User: The target is a septal ring lytic transglycosylase of the RlpA family, from Nitrobacteraceae: MRLITSRICSWVFGGLLLSALSPHAFAGDVASYYGSESGTHTANGERFDPLGRTCAHRTYPFGTLLRVTYRGRTAVCRVNDRGPSHRLQPPRTLDVSLGIARSLDLVAAGVGPVTIEVVP

The starting design is a 65-residue minibinder: MYKYMKYALRMVKYFRKKGVSKKAAKALFEKFMTTEGFQSLPKEDKRDLRFAFHYFAGRIYKDLQ

Folding the sequences together gives this model.
Amino acid sequence: MRLITSRICSWVFGGLLLSALSPHAFAGDVASYYGSESGTHTANGERFDPLGRTCAHRTYPFGTLLRVTYRGRTAVCRVNDRGPSHRLQPPRTLDVSLGIARSLDLVAAGVGPVTIEVVP
Amino acid sequence: MYKYMKYALRMVKYFRKKGVSKKAAKALFEKFMTTEGFQSLPKEDKRDLRFAFHYFAGRIYKDLQ
């Protein structure tokens, strides 16, 4: 290969990724959800209720109300947790409780693009 | 690549190759989450793996509902 490692990124953009692992996945906010498998308490010290109306965000203060919209469905969650991690690419930007995911009809897809608005 | 992205990709490709429906693959992943191996993972690793599974299930089954 006459190209160095930096040219691999150009080759990857140039065509090999036209298939199922599309680079067009998500721009902006992306949500997934978590349930009881994530433990018993959230980062702010509250007992986690998987069917509650709460969410995890990296930077919004605890207590912040977020209006989340997924495919025309809207729900409000209270930030009581931290995350998601930055370790995945593409990164997700919000995790919601199972209860919020059900309200959004997000459970079937498990992940998807959302809009996030802070509720004044 | 982050190891849970690789693992999730392998899992979803395996299910698709075996003719497992997207619905059945999700049910198998839920059962996997009850295993001691999964339950012993750190909290953030559990969340990452759930995300990665759904991300690849959506891409490989071509269904992002």

Where do they meet?

Expert: The binder lies across target strand residues S32 to Y34 and the loops around E37, D81 to R92, and A108 to V111, mainly using its helix 4. Every structure and binding effect here is computed, not measured.

User: What does F38->Y + H54->Q do to the binder?

Expert: The mutant scores below the starting design. Binder F38, in helix 3, originally rests against target E37, and H54, in helix 4, against target A109 and G110. The mutant has no reliable pose, and neither swap can be singled out.

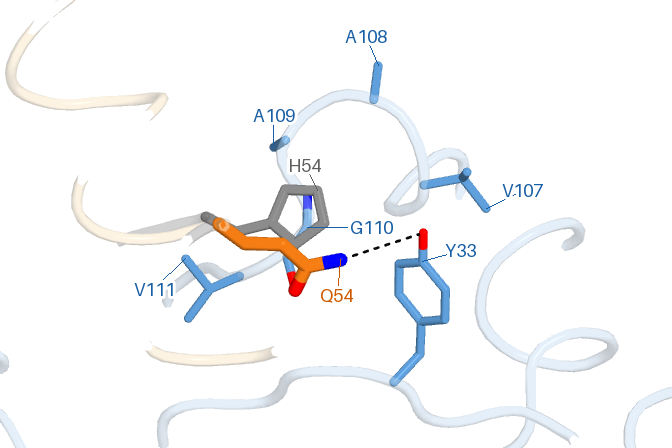
H54->Q near target A109 and G110, with the old side chain gray, the new one orange and target residues blue. Throughout, dashed lines are the polar contacts of just the one model drawn; the discussion ignores those that don't recur across predictions.

User: And R47->L, in helix 4?

Expert: It is predicted to bind far more weakly. Arginine lies against target Y34, pairs with D81, and hydrogen-bonds to S38 and the R82 backbone. Leucine's side chain offers neither charge nor hydrogen bonds, which may explain why no dependable pose emerges.

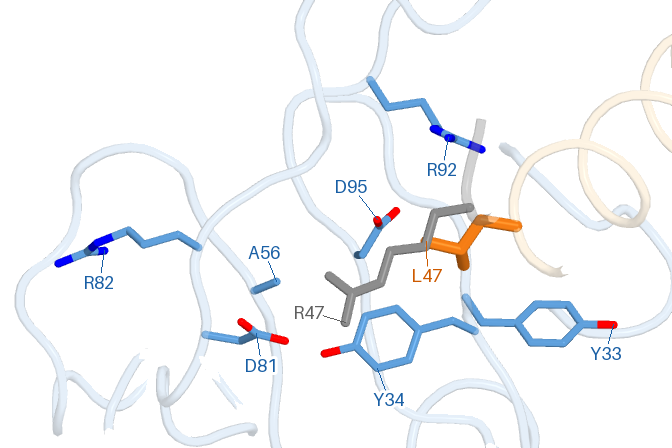
R47->L with target Y34, D81 and R82.

User: What about Y2->N, in the opening loop?

Expert: This mutant scores above the starting design and becomes the running best. Tyrosine hydrogen-bonds to target R87 and leans on R87 and L88, while asparagine keeps only the L88 contact. The contacts alone don't explain the gain.

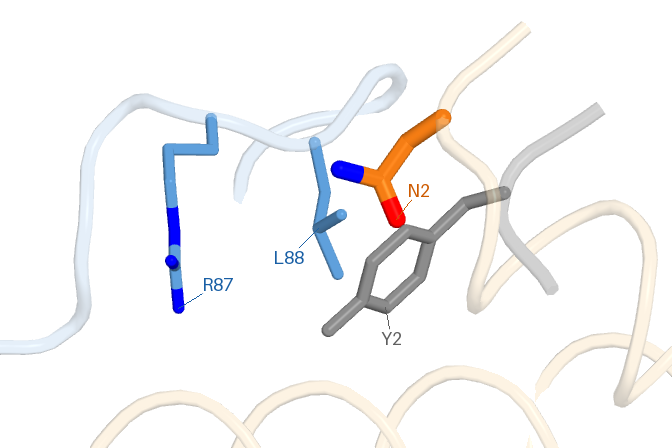
Y2->N beside target R87 and L88.

User: How does E30->M + D45->K fare?

Expert: It scores far below the running best, and its placement is uncertain. Binder E30, in helix 2, only grazes target Y33, while D45, in helix 4, forms a salt bridge with target R87. Lysine could repel that arginine, but the swaps aren't separated.

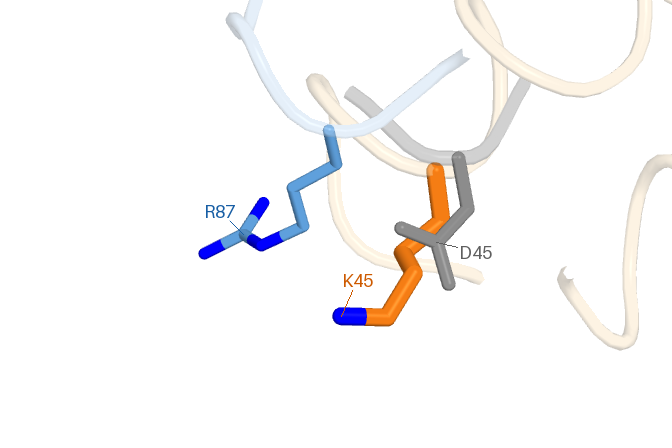
D45->K beside target R87.

User: And D48->Q, in helix 4?

Expert: The mutant is predicted to bind much more weakly, with no trustworthy pose. Aspartate pairs with target R87 and R92, hydrogen-bonds to S85 and touches L88. Glutamine is longer and neutral, so it probably cannot replace an acid beside those arginines.

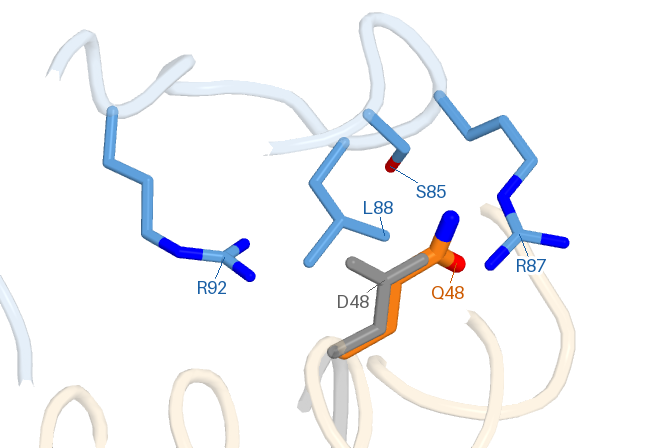
D48->Q near target S85, R87 and R92, with the mutant laid onto the earlier pose.

User: What happens with L64->K, at the end of helix 4?

Expert: It scores about level with the running best, so L64 stays. Neither side chain makes lasting contact with the target. Binder R50 gains a hydrogen bond to the target's Y33 backbone, without evident benefit.

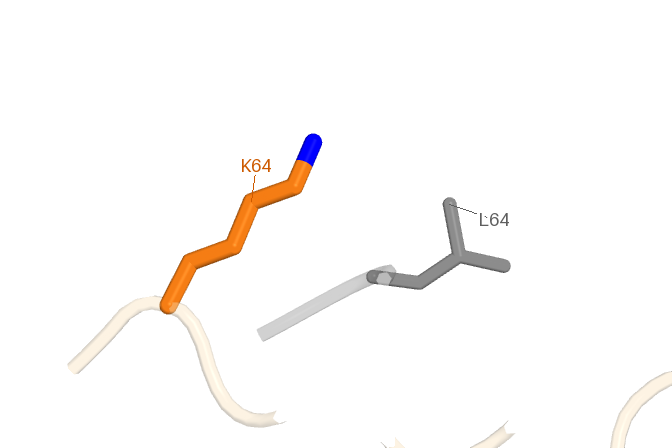
L64->K, with the old binder laid onto the new pose and no target residue close enough to draw.

User: And K22->Y, in helix 2?

Expert: This one is predicted to bind more tightly, and Y22 joins N2 in the running best. Lysine has no steady partner, whereas tyrosine brushes target A108 and A109. Binder R50 and H54 gain hydrogen bonds to the backbones of target Y33 and A109, respectively, so the ring may help seat the binder.

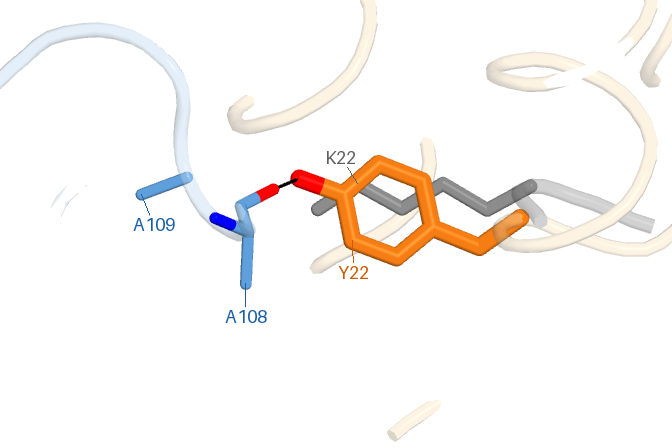
K22->Y beside target A108 and A109.

User: What does R47->N do?

Expert: It scores far below the running best and yields no reliable pose. Asparagine can hydrogen-bond, but lacks the charge arginine offers target D81 and probably its reach to S38 and R82. Taken with leucine, this suggests the site wants a long, positive side chain.

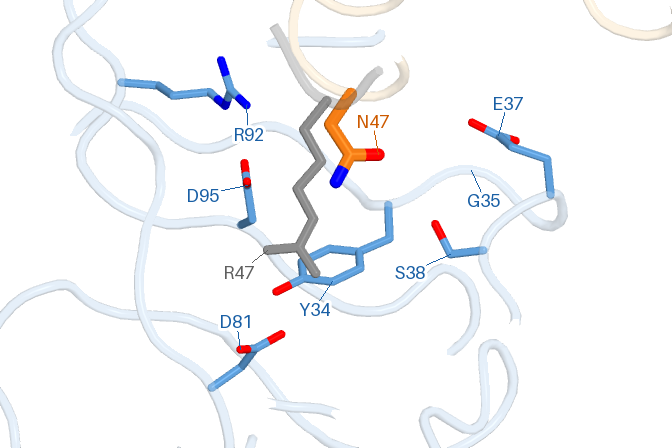
R47->N with target Y34, S38 and D81.

User: And K43->I, in helix 4?

Expert: It is predicted to bind far more weakly. Isoleucine still touches target S38 but loses lysine's hydrogen bond to the H41 backbone. Binder H54 also loses its bond to target A109 and its contact with V111, hinting at an effect along the helix.

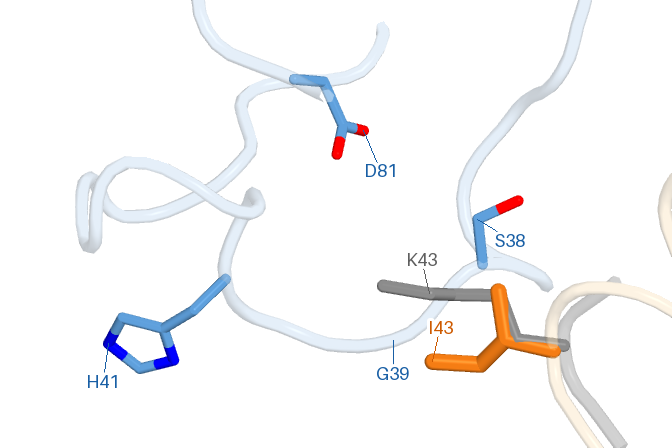
K43->I near target S38 and H41.

User: What about N2->Y + K26->A?

Expert: The pair scores well below the running best, a large drop. Tyrosine regains its contacts with target R87, while alanine, in helix 2, gives up lysine's hydrogen bond to the target's A108 backbone. Tyrosine is already the poorer choice in the earlier comparison, so the drop can't be assigned to K26->A alone.

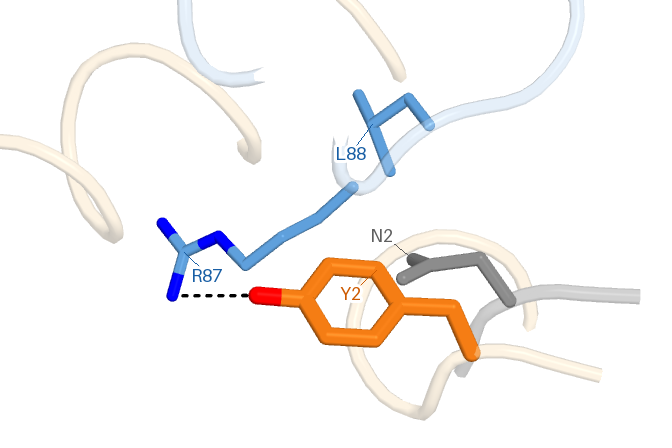
N2->Y beside target R87 and L88.

User: And K13->F, in helix 1?

Expert: This mutant is predicted to bind more weakly. Lysine has no steady target contact, while phenylalanine settles against target I8. The pose shifts and binder H54 loses target V111, so the new hydrophobic contact may come at the main site's expense.

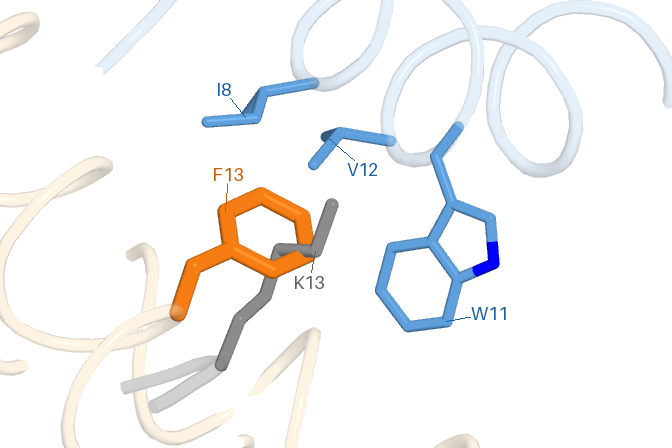
K13->F near target I8, W11 and V12.

User: How does E44->Q + A52->L, both in helix 4, turn out?

Expert: It scores above the running best, and both swaps are kept. E44 hydrogen-bonds to target R87 through its own backbone, whereas Q44 bonds to target S85 and the R82 and S85 backbones. L52 reaches target L88, which alanine doesn't steadily touch.

Binder D48 switches its hydrogen bond from target S85 to H86, and F51 gains P90, while D45 loses R87 and M5 loses L88. Better hydrogen bonding and hydrophobic packing are both plausible, but neither swap is isolated.

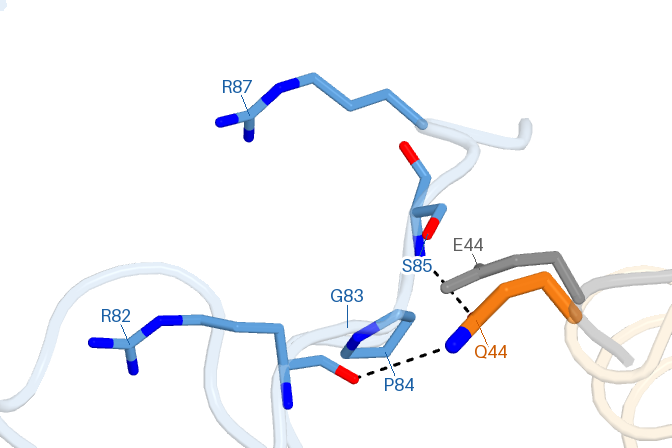
E44->Q with target R82, S85 and R87.

User: And F38->W + K43->Q?

Expert: Together they are predicted to bind much more weakly. Tryptophan still rests on target E37, and Q43 keeps the H41 backbone bond and adds one to the S38 backbone. Binder D45 and D48 regain salt bridges with target R87, but Q44 loses its bonds to R82 and S85. That loss may matter, though either swap could cause it.

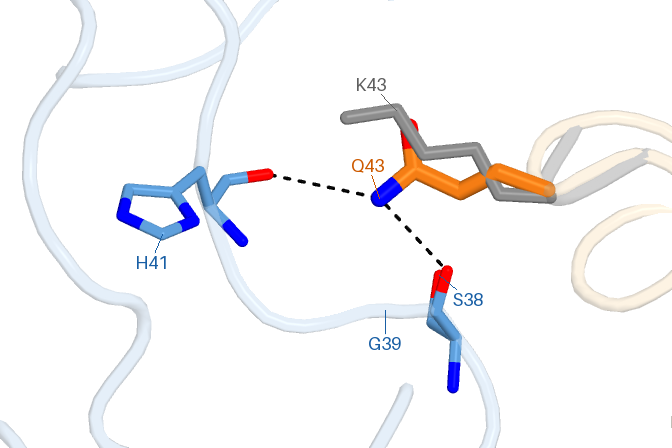
K43->Q near target S38 and H41, with the old binder laid onto the new pose.

User: What about R47->A + D48->N?

Expert: The mutant scores far below the running best, with no dependable pose. It removes R47's charge pairing with target D81 and D48's with target R92. This fits the single swaps at both positions, without showing which costs more.

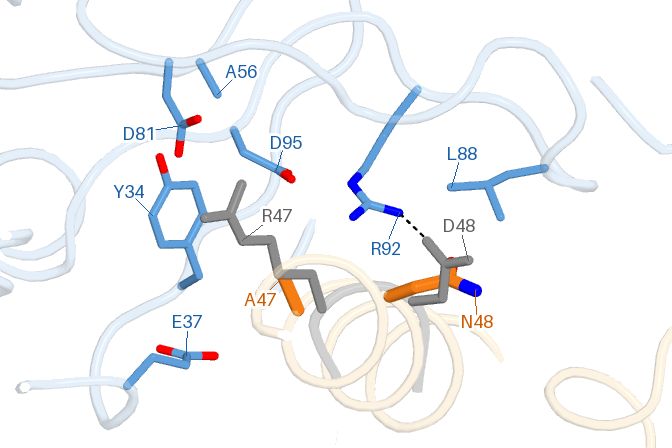
R47->A + D48->N with target Y34, D81 and R92.

User: And F51->L, in helix 4?

Expert: It is predicted to bind far more weakly, and its placement is uncertain. Phenylalanine nestles among target S32, L88, P90, R92 and V111. Leucine is also hydrophobic, but probably too small and differently shaped to fill that space.

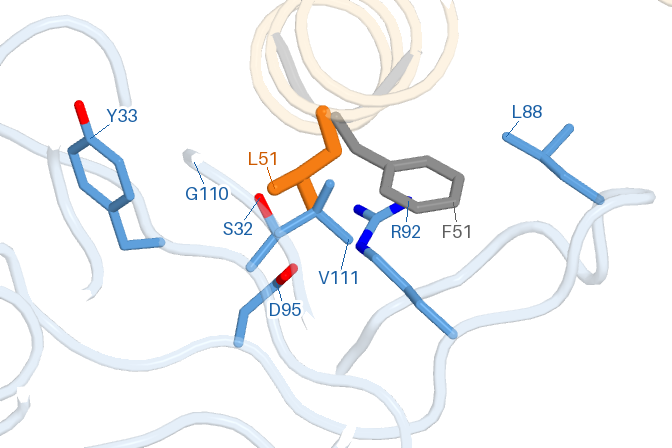
F51->L among target S32, L88, R92 and V111, with the mutant laid onto the earlier pose.

User: What does F38->L do?

Expert: It scores below the running best. Leucine loses the ring's contact with target E37, and binder Q44 loses its hold on target S85. Phenylalanine may help position neighboring helix 4.

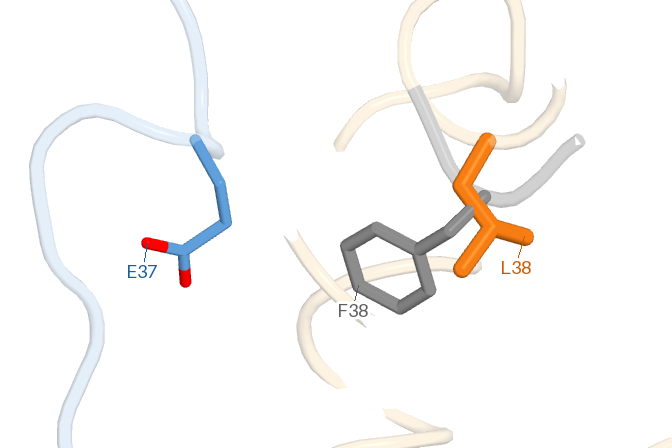
F38->L beside target E37.

User: Which design is best overall?

Expert: The one carrying Y2->N + K22->Y + E44->Q + A52->L, which scores far above the start and has a confidently modelled interface: MNKYMKYALRMVKYFRKKGVSYKAAKALFEKFMTTEGFQSLPKQDKRDLRFLFHYFAGRIYKDLQ

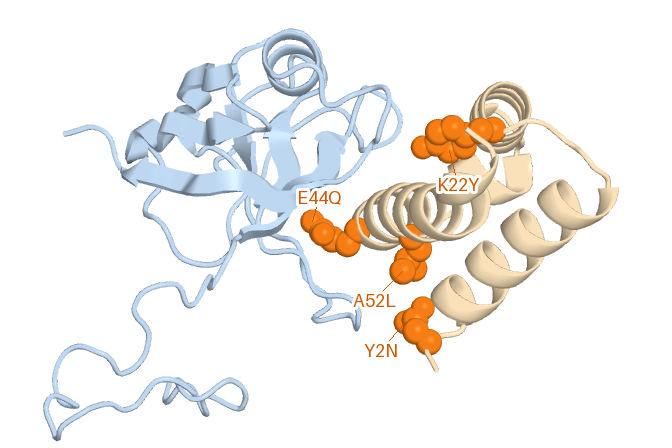
The final complex, with the target pale blue, the binder pale orange and side chains that differ from the start as orange spheres.

User: What does this target want from a binder?

Expert: The predictions favor a helix 4 with a long, positive R47 facing target D81, an acidic D48 facing R92, an aromatic F51 beside L88 and V111, and K43 reaching the H41 backbone. Binder K46 and R50 also engage target E37, though neither is varied.

Around that core, they favor N2, Y22 near target A108 and A109, and F38 against E37. Polar Q44 at target S85 and hydrophobic L52 on L88 are supported as a pair.

They argue against neutralizing binder positions 47 or 48, shrinking the rings at 38 or 51, and placing isoleucine at 43 or phenylalanine at 13.